# Shaping a minibinder against a C-deglycosylation enzyme subunit

The starting design is a helical minibinder of 80 residues that lays its first two helices against the beta subunit of a C-deglycosylation enzyme from the Terrabacteria group, mostly on loops. Every structure and outcome here comes from computer prediction, with nothing measured in an assay.

The target, possibly a single domain of the protein: MFDAYIISDDGFRNVSKDGKVIGFEYKARLNYYRGIPLSMVDKYELKVNNEPIDRSKIKFSVGEDWFTLDEMETVTKVKWEFGETASVFVEQDGGLPQGAHDLSVEQVLRIAYFPFPLRATITKTLELVG

The starting binder: SREEKNELLKEFLKNFYEQHKEMVEEAIKNGKPIVKKLIRMHIELLEDIEEKYKGKLNEEVKEIIEDYKKEAKELLEELQ

Co-folded model of the target and the binder:
């Protein structure tokens, strides 16, 4: 209930390059009231239809540049802003079949001045139509 | 939009409250000396939100913040 917004209802699609579907993407939101550098994202996990996605297949962008989850750990100068969506791209030949998919996300932020990490989790069913 | 931001703030406030409450309860149960610090941190965070979004909060978010501040202050007084 509380985490309803960390996966956007819009932007779930297969992604093509040179006429070939190379993966899929969705839009994510930050669960904090201020912008944070990407290095403060402590954990980001995705499951599709209850199957874990290999973290090495995930690319993350809040603007022009794309980062692997490992690269994000050291990105201190690019911020994820409150109220704006990030693009999450998953490398997967052929993407996903058309129709409904359950996306499960766990987002964990390590805010430097907090004595505990901030967690947000959701499973949301989205329709893939393109 | 302002309305979208208020919905996001409401979701954040409830999520933070749930996790903070669990941390405080665990600290009390385990006799940890940081209980008052955790409670003060929550009050400071609520006040920071009020300052950052001054004049932009809808009534629902304002009420949530005031309810959480009241609860936190009462608990802090009990621990004096």
């Amino acid at each position: 209930m509380f985490d309803a917004y960390i996966i956007s209802d819009d932007g779930f699609r297969n992604v093509s390059k040179d006429g070939k579907v190379i993966g899929f993407e969705y839009k994510a939101r930050l669960n904090y009231y201020r912008g944070i550098p990407l290095s403060m994202v402590d954990k980001y996990e995705l499951k599709v239809n209850n199957e874990p996605i290999d973290r090495s297949k995930i690319k993350f962008s809040v603007g022009e540049d794309w980062f692997t989850l490992d690269e994000m750990e050291t990105v201190t100068k690019v911020k994820w802003e409150f109220g704006e969506t990030a693009s999450v791209f998953v490398e997967q030949d052929g993407g996903l079949p058309q129709g409904a998919h359950d996306l499960s996300v766990e987002q964990v932020l390590r805010i430097a001045y907090f004595p505990f990490p901030l967690r947000a989790t959701i499973t949301k069913t989205l329709e893939l139509v393109g | 939009s302002r309305e979208e931001k208020n919905e996001l703030l409401k979701e954040f406030l409830k999520n933070f409250y749930e996790q903070h409450k669990e941390m405080v309860e665990e600290a009390i149960k385990n006799g940890k000396p940081i209980v008052k610090k955790l409670i003060r941190m929550h009050i400071e965070l609520l006040e920071d939100i009020e300052e950052k979004y001054k004049g932009k909060l809808n009534e629902e978010v304002k009420e949530i913040i005031e309810d959480y501040k009241k609860e936190a202050k009462e608990l802090l007084e009990e621990l004096q």

Helix 1 runs from the target's Arg29 and Phe82, past its N-terminus, to Phe116 and Arg119. Helix 2 covers the target's Pro115, Phe114, Tyr33 and Arg34. Each design is made from the running best and compared with it.

## Along the two helices

Does binding survive arginine in place of the binder's Glu7 and isoleucine in place of Leu45? No, it is predicted to weaken sharply. Glu7 has no steady partner, while Leu45 rests on the target's Tyr33 and Phe114. Isoleucine branches nearer the backbone and may fit those rings poorly, but the design finds no reliable pose, and either mutation could be responsible.

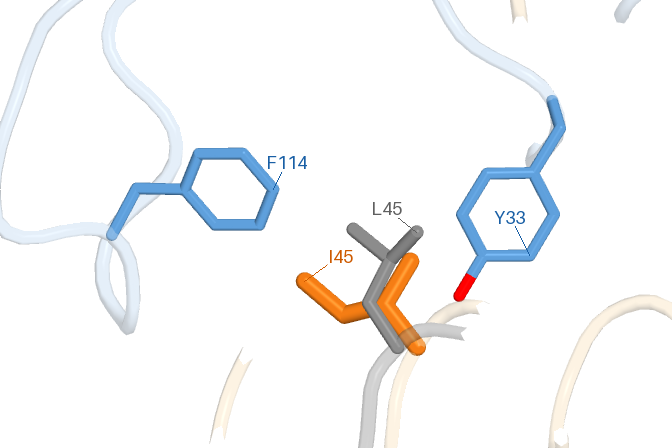
Isoleucine in place of Leu45 beside Tyr33 and Phe114, with the old side chain gray, the new one orange and target residues blue. The close-ups each come from a single predicted structure, whose polar contacts are dashed; the text counts only contacts that most of the models share.

Do glutamate in place of Leu8 and methionine in place of Gln19 hurt or help? They hurt predicted binding badly, leaving the binder's placement uncertain. Leu8 nestles against the target's Tyr5, Arg29 and Phe82, where a charge would probably be costly to bury. Gln19 hydrogen-bonds to the backbone of the target's Arg119, which a methionine side chain cannot do in the same way.

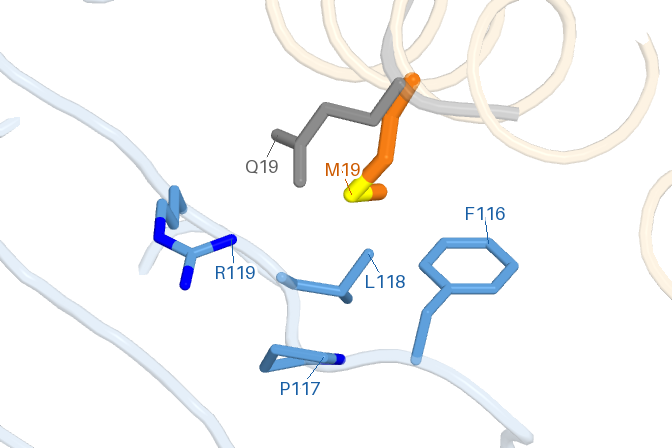
Methionine in place of Gln19, overlaid on the earlier pose near target residues Phe116 to Arg119.

Do glutamate in place of Asn15 and aspartate in place of Gln19 weaken or strengthen the association? They weaken it in the prediction, and no clear pose emerges. Both original amides bond to the backbone of the target's Arg119. An amide can donate a hydrogen bond and a carboxylate cannot, which may explain the loss.

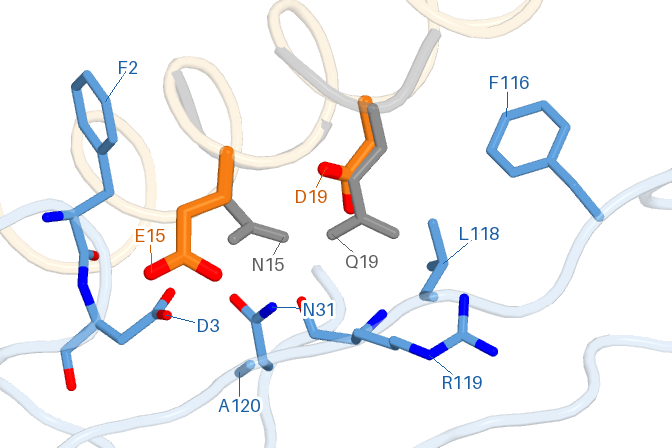
Glutamate and aspartate in place of Asn15 and Gln19, overlaid on the earlier pose near the target's Phe2, Phe116 and Arg119.

What's the verdict on proline in place of Lys5, arginine in place of Phe12 and asparagine in place of Glu18? Unfavorable: much weaker predicted binding, with no settled pose. Lys5 leans on the target's Phe82, Phe12 fits against its Asn31, Tyr32 and Tyr33, and Glu18 has no lasting contact. Proline could distort the helix, and arginine puts a charge where a ring is packed. Either might suffice.

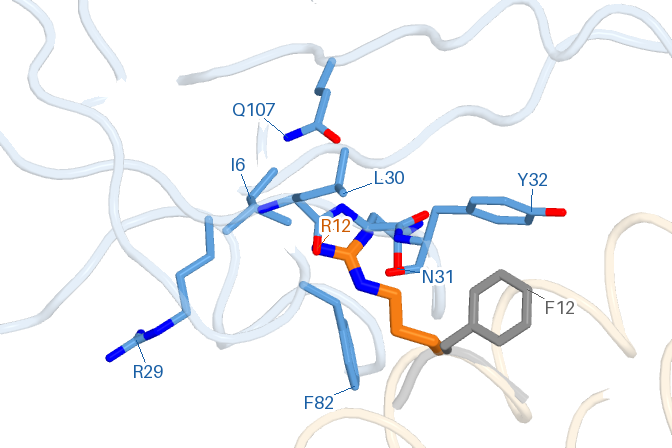
Arginine in place of Phe12, overlaid on the earlier pose near the target's Asn31, Tyr32 and Phe82.

Is binding better with alanine in place of Lys14 and methionine in place of Asp48? No, it is predicted to be far worse, without a dependable pose. Lys14 touches the target's Phe2. Asp48 hydrogen-bonds to the target's Tyr33 and forms a salt bridge with Arg34. Methionine can replace neither bond, making it the likelier cause.

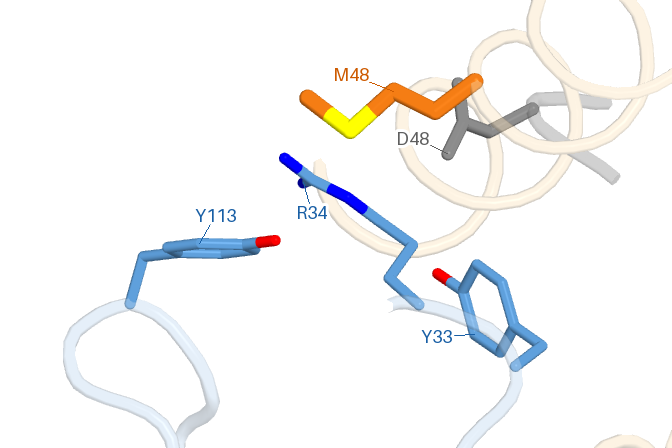
Methionine in place of Asp48 beside the target's Tyr33, Arg34 and Tyr113.

## The target's N-terminus and the Tyr33 loop

Suppose we put methionine in place of Leu8 and asparagine in place of Glu11: is binding predicted to drop? No, it is predicted to rise. Met8 keeps leucine's contacts with the target's Tyr5, Arg29 and Phe82 and also reaches Gly83. Asn11 stays on the target's Phe2 and Tyr5, as glutamate did, and adds a hydrogen bond to the Asp3 backbone. The binder's Asn15 now bonds to the Phe2 backbone. A longer, flexible side chain and one less acid near Asp3 may both help. The pair is carried forward as the running best.

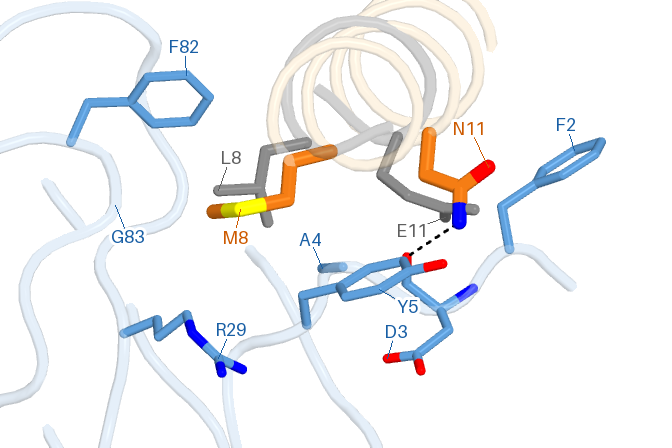
Methionine and asparagine in place of Leu8 and Glu11 among the target's Phe2, Asp3, Tyr5, Arg29, Phe82 and Gly83.

Does binding survive serine in place of Met8, tyrosine in place of Leu45 and lysine in place of Ile49? No, predicted binding falls steeply and the pose becomes unreliable. Serine is probably too small to cover the target's Tyr5 and Phe82. Tyrosine may crowd its Tyr33 and Phe114, while lysine brings a charge to Ile49's nonpolar contact with Tyr33.

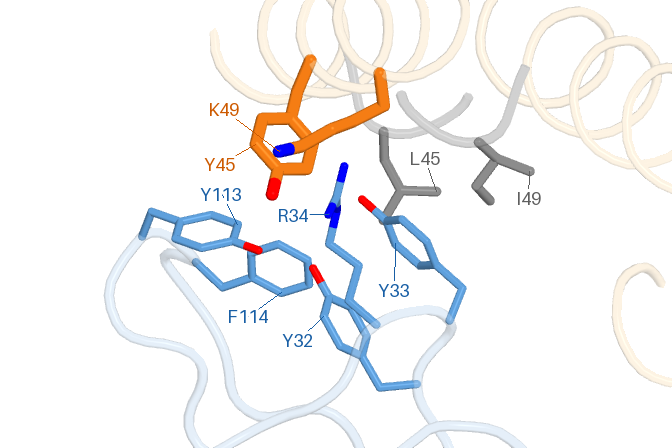
Tyrosine and lysine in place of Leu45 and Ile49, overlaid on the earlier pose near the target's Tyr33, Arg34 and Phe114.

Do phenylalanine in place of Leu9, alanine in place of Lys14 and aspartate in place of Asn15 hurt or help? They hurt greatly in the prediction, which cannot place the binder with confidence. Leu9 lies on the target's Phe82, where a ring may be too bulky. Lys14 and Asn15 both meet the target's Phe2. Alanine shortens one contact, and aspartate keeps asparagine's shape but lacks its hydrogen-bond donor.

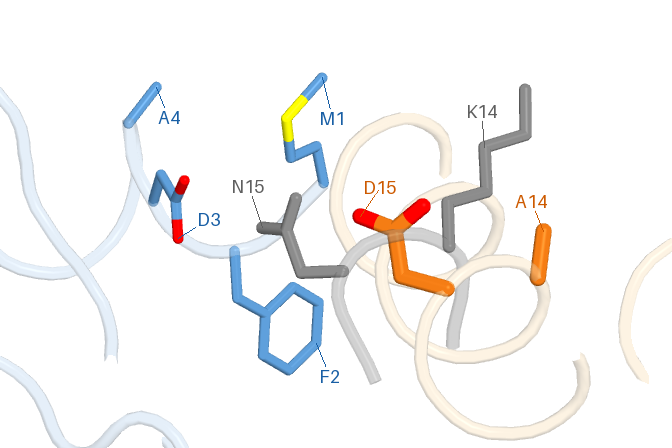
Aspartate and alanine in place of Asn15 and Lys14 beside target residues Met1 to Ala4.

Do phenylalanine in place of Glu18, methionine in place of His20 and tryptophan in place of Asp48 weaken or strengthen the association? They are predicted to weaken it severely, with no trustworthy pose. Glu18 only grazes the target's Phe2, and His20 sits on its Phe116. Tryptophan, like methionine earlier, removes the acid that holds the target's Tyr33 and Arg34, a plausible shared cause.

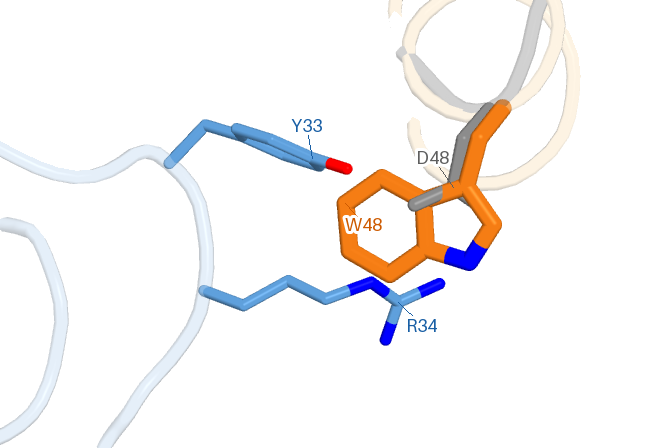
Tryptophan in place of Asp48, overlaid on the earlier pose beside the target's Tyr33 and Arg34.

What's the verdict on leucine in place of Met8, glutamate in place of Asn11 and phenylalanine in place of Lys14? Unfavorable: weaker predicted binding. Leu8 touches the target's Phe2, Tyr5 and Phe82 but misses Arg29 and Gly83. Glu11 bonds to the backbone of the target's Met1 instead of Asp3, and the binder's Asn15 loses its bond to Phe2. Phe14 finds no steady partner. This fits the earlier gain from Met8 and Asn11, though Phe14 clouds the comparison.

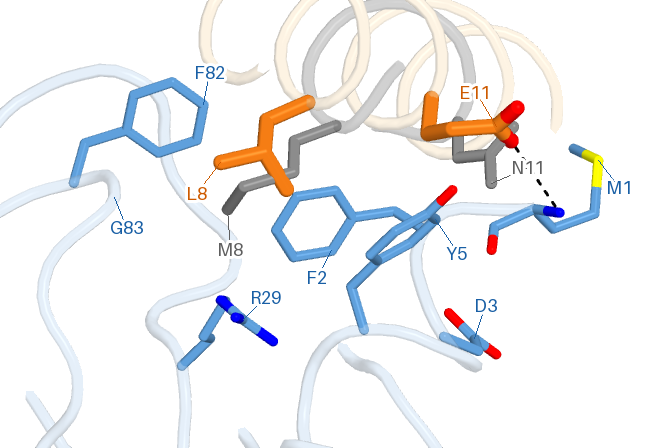
Leucine and glutamate in place of Met8 and Asn11 near the target's Met1, Phe2, Asp3, Tyr5 and Phe82.

## The Phe116 loop and its partners on both helices

Is binding better with leucine in place of Met23 and glutamate in place of Lys52? No, the prediction is much worse and gives no firm pose. Met23 contacts the target's Phe116. Lys52 lies along the target's Tyr33 and Arg34, close to a like charge, so glutamate looks attractive on paper. The contacts do not explain this result.

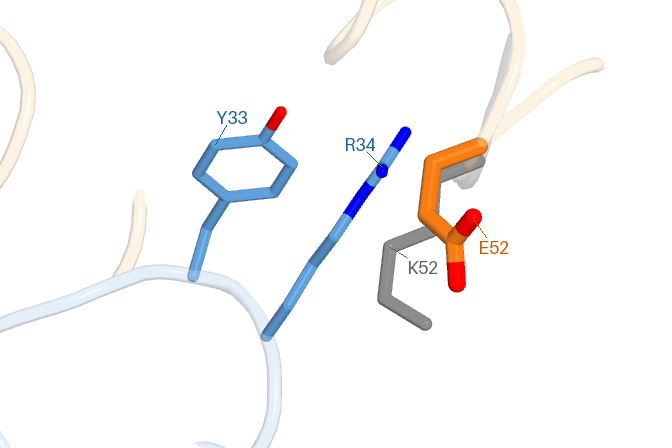
Glutamate in place of Lys52 beside the target's Tyr33 and Arg34.

Suppose we put arginine in place of Asn15 and isoleucine in place of Leu38: is binding predicted to drop? Yes, steeply, and the pose is left in doubt. Arginine can donate hydrogen bonds, but may be too long for Asn15's spot against the target's Phe2 backbone. Isoleucine also reshapes Leu38's contact with the target's Pro115 and Phe116.

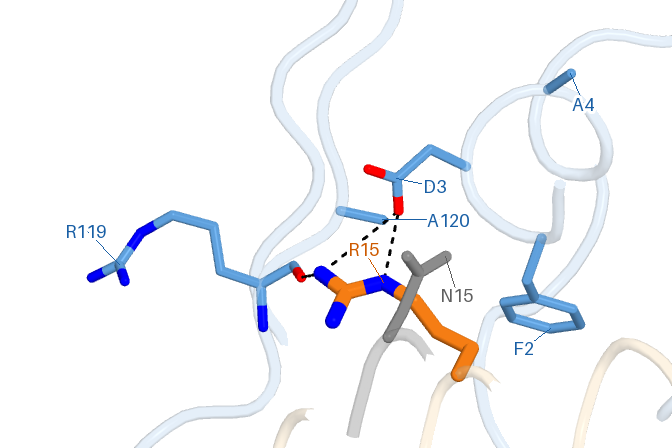
Arginine in place of Asn15 near the target's Phe2, Asp3 and Arg119.

Does binding survive glutamate in place of Asn15, phenylalanine in place of Met23 and aspartate in place of Met41? No, it is predicted to weaken greatly, with no convincing pose. The amide facing the target's Phe2 is gone again, and a rigid ring may crowd Phe116. Met41 covers the target's Phe114, Pro115 and Phe116, a nonpolar surface that offers aspartate little to pair with.

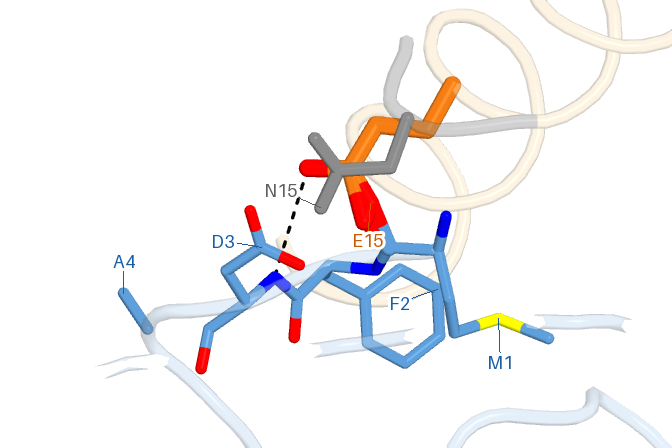
Glutamate in place of Asn15 beside target residues Met1 to Ala4.

Do glutamine in place of Met8, lysine in place of Met23 and isoleucine in place of Tyr53 hurt or help? They hurt predicted binding heavily, and no pose is secure. Glutamine resembles methionine in length but is polar, probably a poor match for the target's Tyr5 and Phe82. Lysine brings a charge to its Phe116. Isoleucine gives up both Tyr53's ring, which lies on the target's Tyr33 and Phe82, and its hydrogen bond to the Tyr33 backbone.

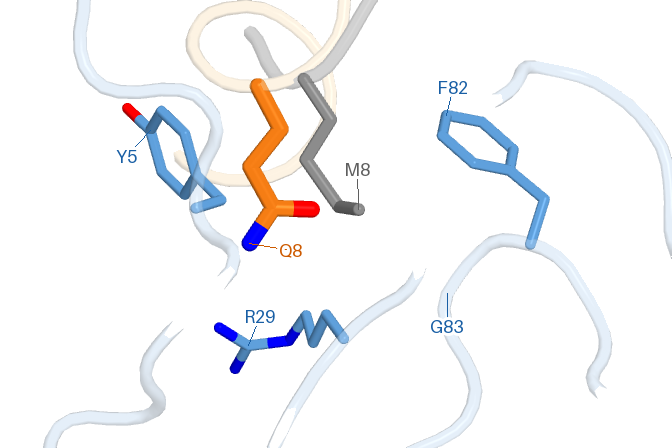
Glutamine in place of Met8, overlaid on the earlier pose among the target's Tyr5, Arg29, Phe82 and Gly83.

Do alanine in place of Met23, phenylalanine in place of Met41 and phenylalanine in place of Tyr53 weaken or strengthen the association? They strengthen it in the prediction, and all three pass into the new running best. Ala23 still touches the target's Phe116. Phe41 lies on its Phe114 and Pro115, giving up methionine's contact with Phe116. Phe53 stays on the target's Tyr33 and Phe82 without the hydrogen bond, suggesting that the ring matters more than the hydroxyl. The binder's Asn15 and Glu18 also gain bonds to the backbone of the target's Met1. Small Ala23 may make room for Phe41, but no mutation can be credited alone.

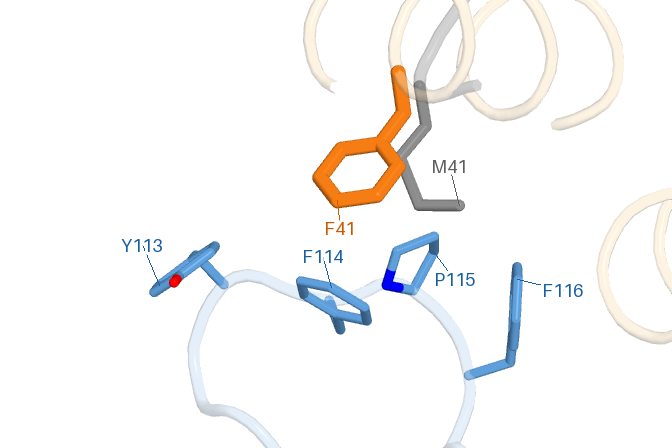
Phenylalanine in place of Met41 beside target residues Tyr113 to Phe116.

What's the verdict on phenylalanine in place of His20 and leucine in place of Lys62? Unfavorable: far weaker predicted binding, in a different pose. His20 rests on the target's Phe116, whereas Phe20 ends up on Tyr33. Position 62, in helix 3, has no steady target contact either way. The larger ring may not fit histidine's place, though an indirect effect of Leu62 remains possible.

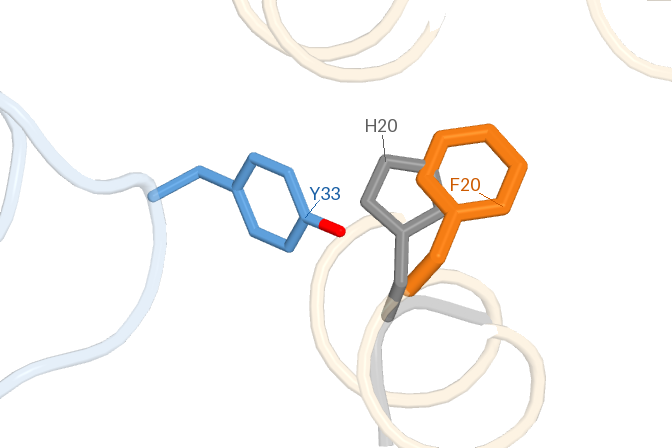
Phenylalanine in place of His20 beside the target's Tyr33, with the earlier binder overlaid on this design's pose.

## The interface as a whole

The best design overall carries Met8, Asn11, Ala23, Phe41 and Phe53. It has a confidently modelled interface and is predicted to bind far better than the start.

Its sequence: SREEKNEMLKNFLKNFYEQHKEAVEEAIKNGKPIVKKLIRFHIELLEDIEEKFKGKLNEEVKEIIEDYKKEAKELLEELQ

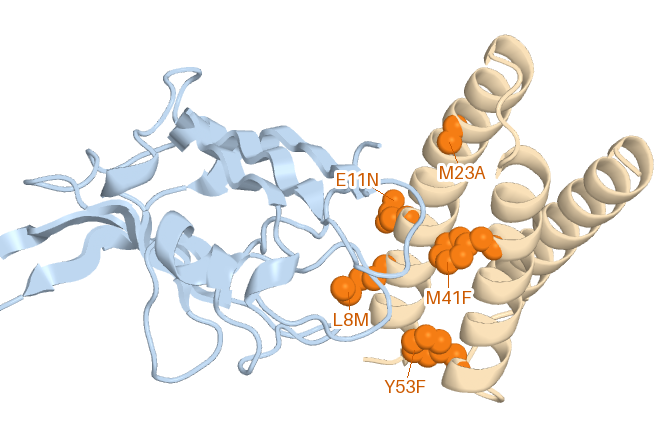
The final complex, with the target pale blue, the binder pale orange and side chains that differ from the start as orange spheres.

What does this target want? Because mutations always come in groups, lessons about single positions are inferences. The predictions favor nonpolar cover for its exposed rings: the binder's Met8 and Leu9 at Phe82, Phe12 at Tyr32 and Tyr33, Leu45, Ile49 and Phe53 around Tyr33, and Leu38 and Phe41 on the Phe114–Pro115 stretch. Beside the target's Phe116, they favor keeping Phe16 and His20, with small Ala23 accompanying Phe41.

The predictions also favor neutral amides along helix 1: Asn15 for the target's N-terminal backbone, Gln19 for the Arg119 backbone, and Asn11, which in the final design simply rests on Tyr5. On helix 2, they favor keeping Asp48 for the target's Tyr33 and Arg34.

They disfavor charged or polar replacements at the binder's nonpolar contacts, a charge at position 15, a nonpolar residue at 48 and proline in helix 1. Even designs with isoleucine in place of leucine fare poorly, so exact shape may matter as much as hydrophobicity.